Side-chain swaps in a nanobody designed against a plasmid stabilisation system protein

Target, a plasmid stabilisation system protein from Pseudomonadota: MIVHLLPEAIVDLENVGDYIALDNPRRAVTFIQELRDKCLSLADMPYAFPIVPRYERFGIRHRIYGNYQIFYRVVESDERIDIVHILHSARNYAAILFP

Starting nanobody (VHH): AVQLQASGGGFVQPGGSLRLSCAASGFDFDLYAMGWFRQAPGKEREFVSAIRGGLGITYYADSVKGRFTISRDNSKNTVYLQMNSLRAEDTATYYCARAYWFIGNTDDIDSIFDVWGQGTQVTVSS

Predicted starting complex, target first:
């Protein structure tokens, strides 16, 4: 499977880096690398992580890494994974993902 | 293999224009910031311009603001540097580079920009 970060997820990743860089610029670089690696590794385990509860009809799965969640969708017809958003776990992701 | 190939350099008179291109391969171009740096003989490498992959936020050294424009075409995996109103002090070898992360103010460019292209020579002379 091919992993594709949607434009919104690329922006989210940059925002995560900006936030961490306020206190630790070097850690911002390494953490962004780790988050991206967690996104790309979904190609080998597309169904390993649960669907977001109460919103199952949207088919969005989530993977927790650190204080962040990677929200993604498997597009089986195209053998593709779309990374939809990468958000801090404290955020109200339902308002962002399921408005 | 990760590769960056810079091109478009040449000889130009003061006040002239050149457009540099940097073709990227072997990685997810959209995820990376891309930057241009330059080095004149006997001088240290200096930052010229950078552009992020996400929002496309652009950065410029003060010496080139208003004269140079960075852009990217993600469909072609290419970053460009349009150089207008060229001056003798713009004479240098120009290098493109990629970075996972860039915020415009870094003390550690070499740790931030991890892959560098071969240079392309720009010579501004009357």

The site on the target is mostly helical. It includes nonpolar Leu5, Ile10 and Val11, acidic Glu14 and Asp18 beside small Gly17 and Ala21, and a stretch running from Arg26 through Ala28, Val29, Ile32 and Gln33 to Arg36. Numbering is sequential along each chain and follows no antibody scheme. All structures are models, and all effects on binding are predicted from them rather than measured. Each trial makes swaps in the binder and is compared with the reference, the best design so far.

Trial 1 combines Tyr32Asp in CDR1 with Tyr100Leu in CDR3. Both tyrosines lie against target Arg36 and hydrogen-bond to it, and Tyr100 also touches target Gln33. The modelled interface deteriorates, and the starting design remains the reference. The variant cannot be placed reliably, so its contacts are unknown.

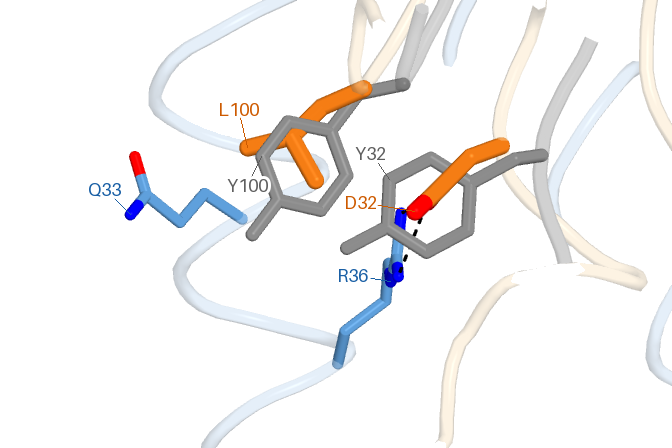
Tyr32Asp and Tyr100Leu near target Gln33 and Arg36, with old side chains in gray, new ones in orange and target residues in blue. Throughout, dashed lines are the polar contacts of just the one model drawn; the description keeps to bonds found in a majority of the models.

Trial 2 makes Tyr32Asp alone, removing one ring from target Arg36. The modelled interface is about unchanged, and the swap is not kept. Asp32 forms a salt bridge with Arg36, which may offset the lost packing. This suggests that the loss in trial 1 involves Leu100, alone or together with Asp32.

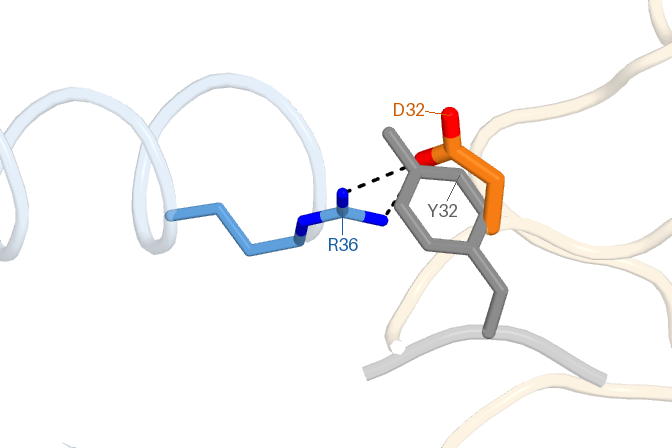
Tyr32Asp beside target Arg36.

Trial 3 pairs Arg52Lys in CDR2 with Trp101Arg in CDR3. Arg52 rests on target Glu14 and forms a salt bridge with Asp18, while Trp101 covers target Glu14, Gly17, Asp18 and Val29. The pair makes the modelled interface deteriorate, and no dependable pose emerges. Both new residues are positive, so charge alone seems insufficient at this acidic patch.

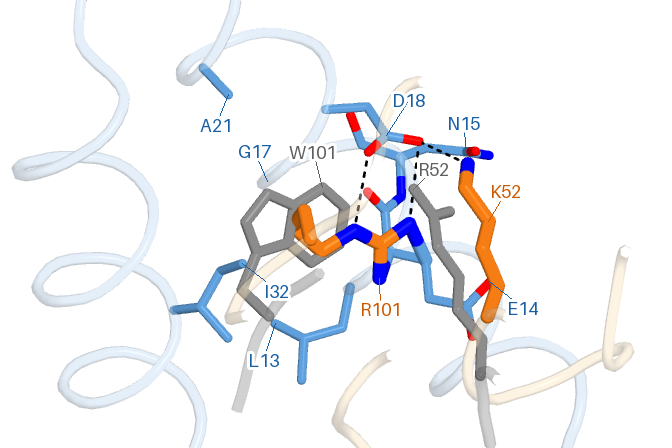
Arg52Lys and Trp101Arg with target residues including Glu14, Gly17 and Asp18.

Trial 4 introduces Gly53Arg in CDR2, where the glycine only grazes target Glu14. Here the modelled interface deteriorates. The binding pose is uncertain, but a long side chain may be hard to accommodate at this point in the loop, even near an opposite charge.

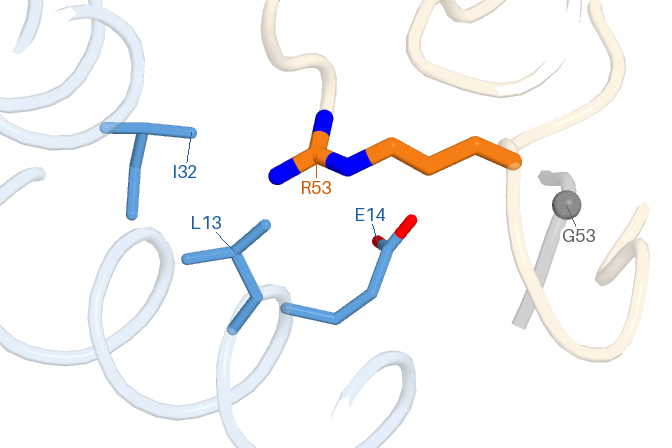
Gly53Arg near target Leu13, Glu14 and Ile32.

Trial 5 makes two CDR3 swaps, Tyr100Pro and Ser111Glu. Tyr100 contacts target Gln33 and Arg36, whereas Ser111 has no consistent partner. The modelled interface improves, and this variant becomes the reference. Pro100 sits against target Val29 and Gln33, with a backbone hydrogen bond to Arg36, and Glu111 forms a salt bridge with target Arg26. Binder Gly53 and Trp101 also gain hydrogen bonds to target Glu14 and Asp18, respectively. The gain could come from either swap or both.

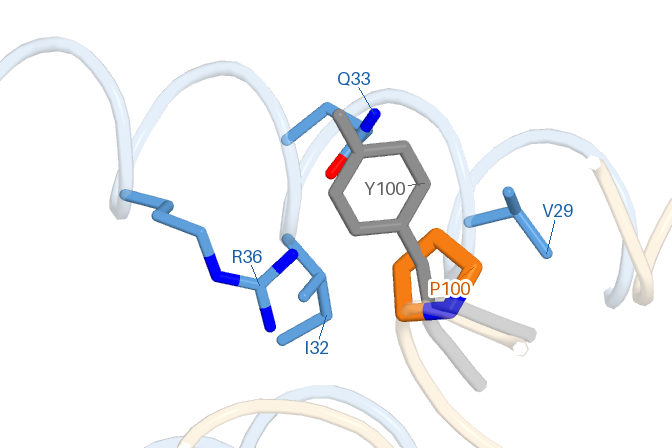
Tyr100Pro with target Val29, Ile32, Gln33 and Arg36.

Trial 6 applies Pro100Phe and Glu111Arg, replacing the proline on target Val29 and Gln33 and the glutamate paired with target Arg26. The modelled interface holds roughly level, so the reference stays. Phe100 reaches target Leu13, Ile32, Gln33 and Arg36, while Arg111 puts a positive charge near Arg26. Broader packing may balance that repulsion.

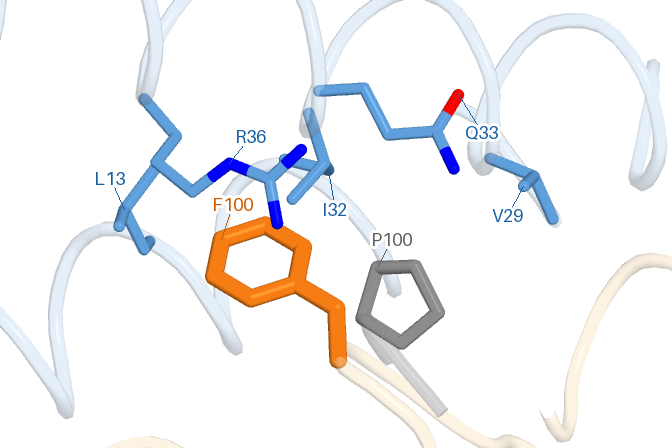
Pro100Phe with target Leu13, Val29, Ile32, Gln33 and Arg36.

Trial 7 tests Trp101His with Glu111Gln. In the reference, Trp101 spans the target from Glu14 and Asp18 across to Ala28 and Ile32, and Glu111 pairs with target Arg26. There is little net change in the modelled interface, and neither swap is retained. His101 covers less surface but still touches Glu14 and Gly17 and hydrogen-bonds to Asp18, and Gln111 hydrogen-bonds to Arg26. Each apparently preserves enough of the original chemistry.

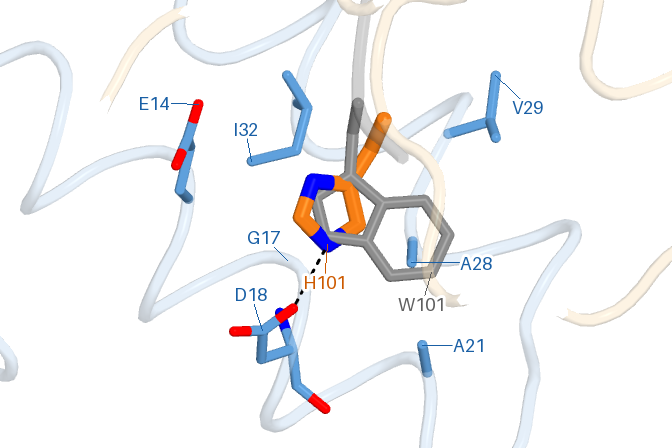
Trp101His with target residues including Glu14, Gly17, Asp18 and Ile32.

Trial 8 makes the single CDR3 swap Ile103Asn, at a residue lying against target Asp18. The modelled interface improves greatly, giving a new reference. Asn103 makes only glancing contact with target Asp18 and Ala21, so new contacts do not explain the gain. One possibility is that a charged aspartate is better off without a hydrophobic side chain screening it from water.

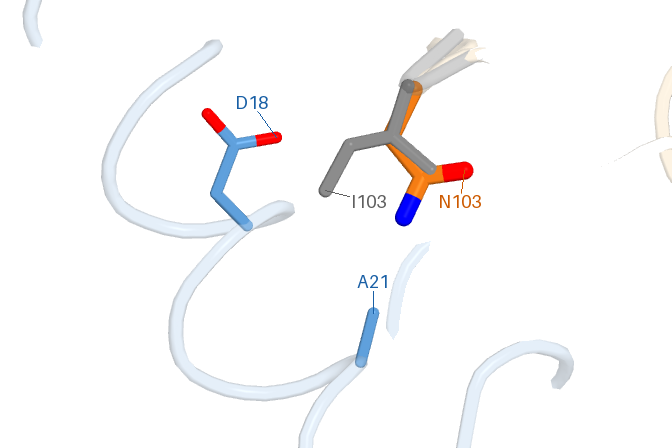
Ile103Asn beside target Asp18 and Ala21.

Trial 9 combines Gly54Ser in CDR2 with Glu111Arg. The Gly54 backbone hydrogen-bonds to target Glu14, and Glu111 has its salt bridge to target Arg26. A large deterioration of the modelled interface follows. Ser54 keeps the backbone bond and presses against target Ile10 and Val11, while Arg111 lies against the like-charged Arg26. Crowding and repulsion are both plausible, although Arg111 is tolerated alongside Phe100 in trial 6.

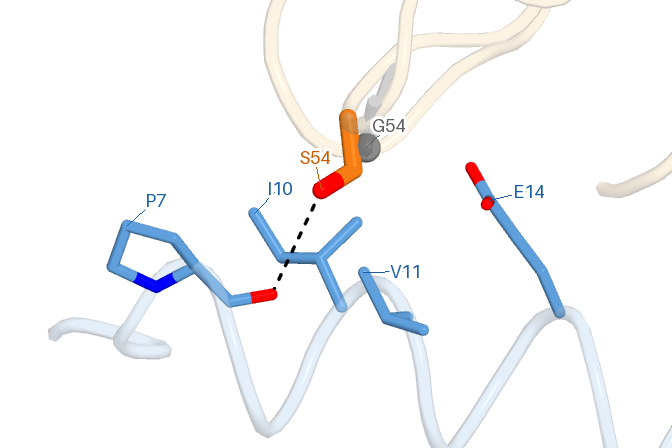
Gly54Ser with target Pro7, Ile10, Val11 and Glu14.

Trial 10 joins Tyr32Asp to Gly53Lys. Tyr32 rests on and hydrogen-bonds to target Arg36, and the Gly53 backbone bonds to target Glu14. The modelled interface deteriorates sharply. Asp32 now scarcely reaches Arg36, and Lys53 touches target Ile10 while losing the backbone bond. CDR1 also rearranges, with binder Phe29 replacing Leu31 against target Leu5 and Arg36. Since Tyr32Asp alone is neutral in the starting design, the lysine is the likelier cause.

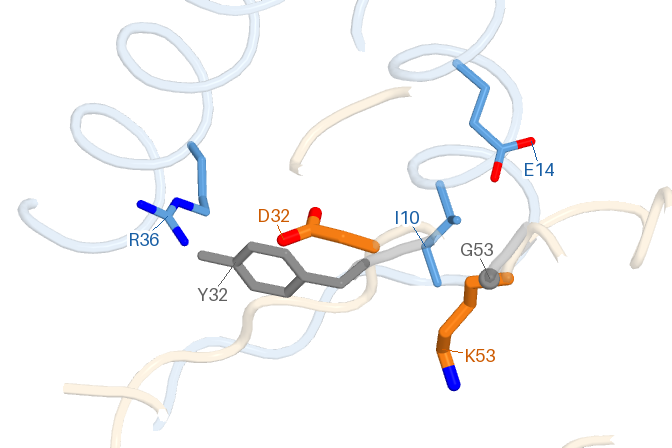
Tyr32Asp and Gly53Lys with target Ile10, Glu14 and Arg36.

In trial 11, Tyr32Glu replaces the ring on target Arg36, and Arg52Glu replaces the salt-bridge partner of target Asp18. The modelled interface deteriorates severely, with no trustworthy pose. Glu52 would bring a negative charge toward target Glu14 and Asp18, a probable penalty, though the two swaps are not separated.

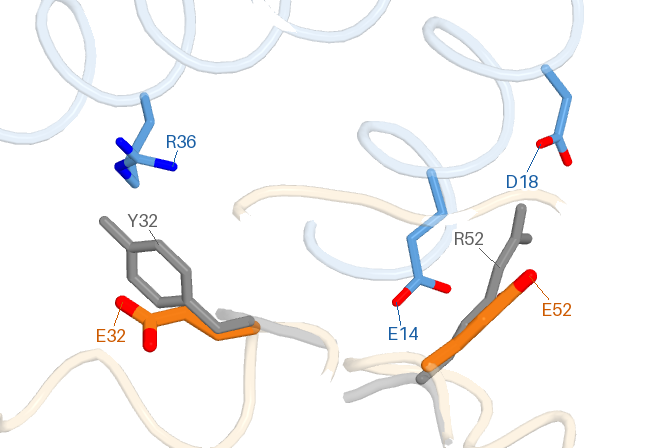
Tyr32Glu and Arg52Glu, superimposed on the reference pose, with target Glu14, Asp18 and Arg36.

Trial 12 makes Gly54Lys and Pro100Met. The glycine bonds through its backbone to target Glu14, and the proline touches target Val29 and Gln33. Together the swaps make the modelled interface deteriorate greatly, leaving the binder's position unresolved. A shortage of room at position 54 would fit trial 9, but the methionine may also contribute.

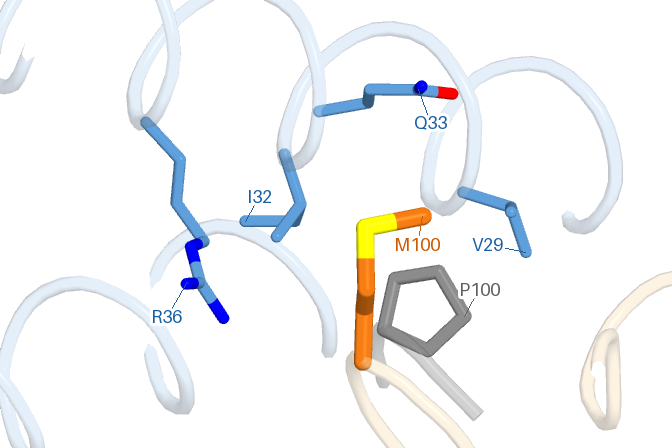
Pro100Met with target Val29, Ile32, Gln33 and Arg36.

Trial 13 pairs Trp101Glu with Glu111Asp. Besides its broad packing, Trp101 hydrogen-bonds to target Asp18 and the Glu14 backbone, while Glu111 engages target Arg26. The modelled interface deteriorates markedly, and new contacts cannot be assigned. Asp111 conserves its predecessor's charge, so suspicion falls mainly on exchanging a ring for a carboxylate beside two target acids.

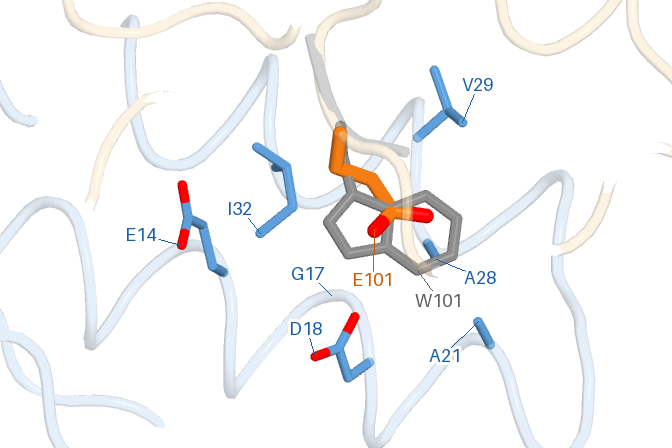
Trp101Glu with target residues including Glu14, Gly17, Asp18 and Ala21.

Trial 14 tests Tyr32Trp with the CDR3 swap Asp108Gly. Tyr32 contacts target Arg36, and Asp108 forms a salt bridge with target Arg26. The modelled interface fares much the same, and the reference stands. Trp32 lies against Arg36 without the hydrogen bond, and Gly108 has no lasting contact. The lost salt bridge may be dispensable because binder Glu111 also serves Arg26.

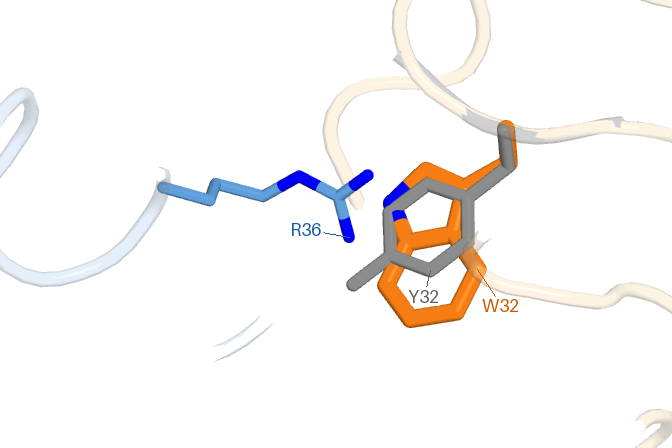
Tyr32Trp beside target Arg36.

Trial 15 combines Gly54Ser and Glu111Ser, at the backbone bond to target Glu14 and the salt bridge to target Arg26. The modelled interface deteriorates steeply. Ser54 touches target Ile10 and adds a hydrogen bond to Glu14, with which binder Arg52 gains a salt bridge, but Ser111 only brushes target Arg26 and Val29. The added bonds apparently cannot make up for losing the glycine, the Arg26 pairing, or both.

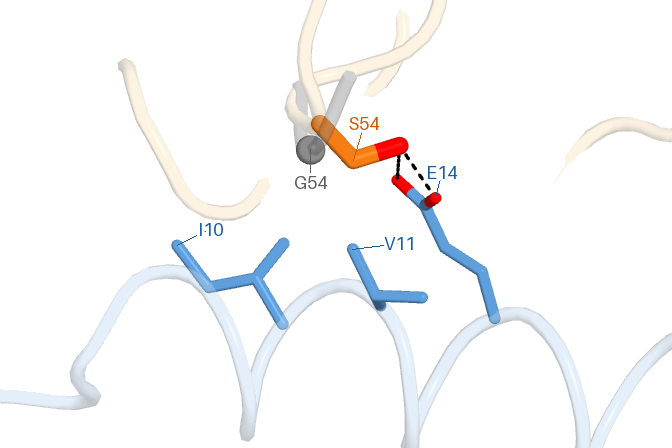
Gly54Ser with target Ile10, Val11 and Glu14.

Trial 16 makes Gly53Ala and Pro100Val. The Gly53 backbone bonds to target Glu14, and Pro100 lies on target Val29 and Gln33. With these swaps the modelled interface improves, and both enter the reference. Ala53 retains the backbone bond, while Val100 contacts target Val29 and Ile32. A better nonpolar match at position 100 or a less flexible CDR2 could account for the gain.

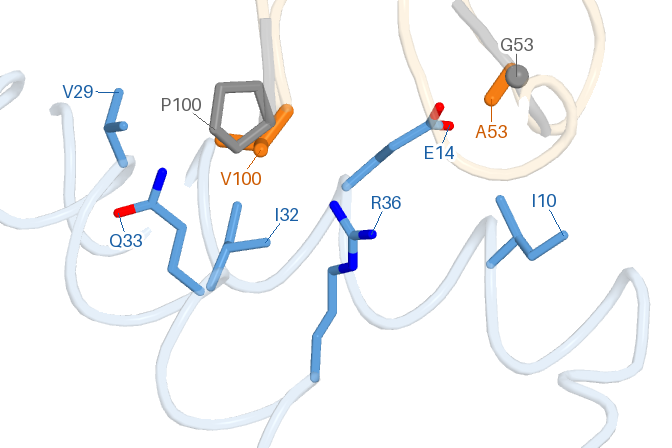
Gly53Ala and Pro100Val with target residues including Glu14, Val29 and Ile32.

Trial 17 alters CDR2 through Arg52Gln and Leu55Ile. Arg52 contacts target Glu14 and Asp18, and Leu55 rests on target Val11. The modelled interface deteriorates substantially, and no reliable pose is found. Glutamine cannot supply the salt bridge to Asp18, a likely cost, although isoleucine's different branching may matter too.

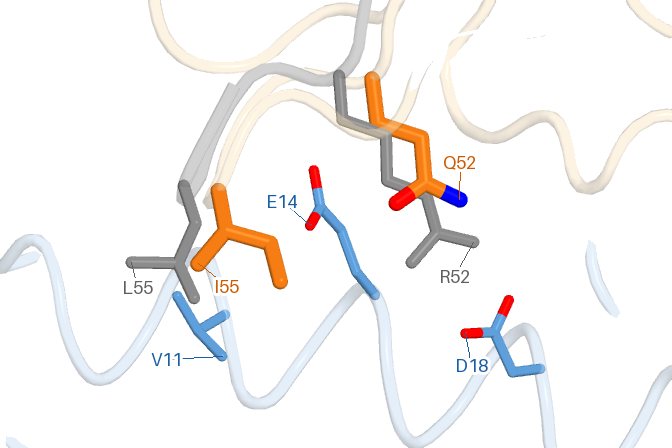
Arg52Gln and Leu55Ile with target Val11, Glu14 and Asp18.

Trial 18 combines Gly54Lys with Trp101Thr. Both old residues hydrogen-bond to target Glu14, and the tryptophan also covers the surface around target Gly17. The result is a strong deterioration of the modelled interface, with the pose uncertain. Threonine is probably too small to replace the ring, and lysine may crowd CDR2.

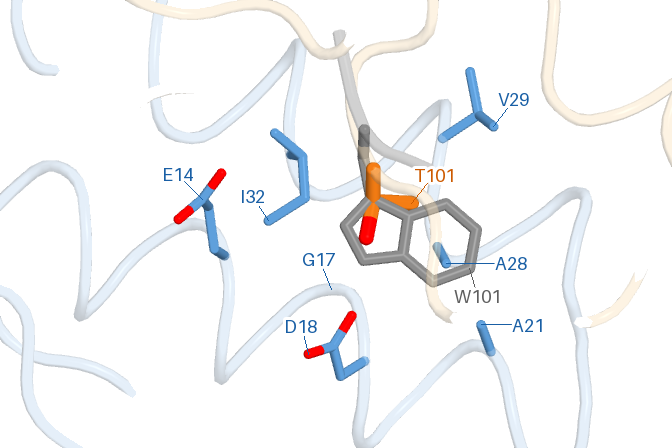
Trp101Thr with target residues including Glu14, Gly17, Asp18 and Ile32.

The best design overall comes from trial 16 and differs from the start by Gly53Ala, Tyr100Val, Ile103Asn and Ser111Glu. Its interface is confidently modelled and predicted to be far better than the starting one.

Final nanobody: AVQLQASGGGFVQPGGSLRLSCAASGFDFDLYAMGWFRQAPGKEREFVSAIRAGLGITYYADSVKGRFTISRDNSKNTVYLQMNSLRAEDTATYYCARAVWFNGNTDDIDEIFDVWGQGTQVTVSS

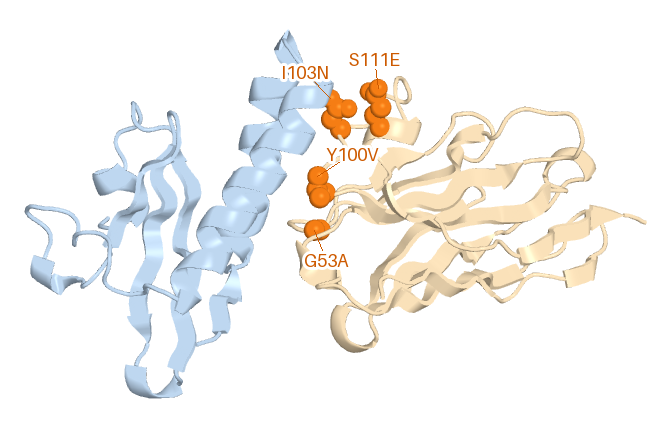
The final complex, with the target in pale blue, the binder in pale orange and side chains that differ from the start as orange spheres.

Against this target, the predictions favor a binder that meets Glu14 and Asp18 with arginine at position 52 and a hydrogen-bonding ring at 101, where tryptophan covers the most surface and histidine appears tolerated. They favor a compact CDR2, with alanine or glycine at 53 and glycine at 54, and asparagine over isoleucine at 103, the one gain traced to a single swap. Binder Leu31, Leu55 and Val100 cover the target's nonpolar patches at Leu5 and Ile10, at Val11, and at Val29 and Ile32, respectively. Hydrophobicity alone does not seem sufficient at 100, since variants with leucine or methionine there fare worse. Target Arg36 accepts an aromatic residue at 32, and target Arg26 suits glutamate, or possibly glutamine, at 111. Although most of the evidence comes from paired swaps, the predictions disfavor long basic side chains at 53, any enlargement at 54, replacement of Arg52, and charged or small residues at 101.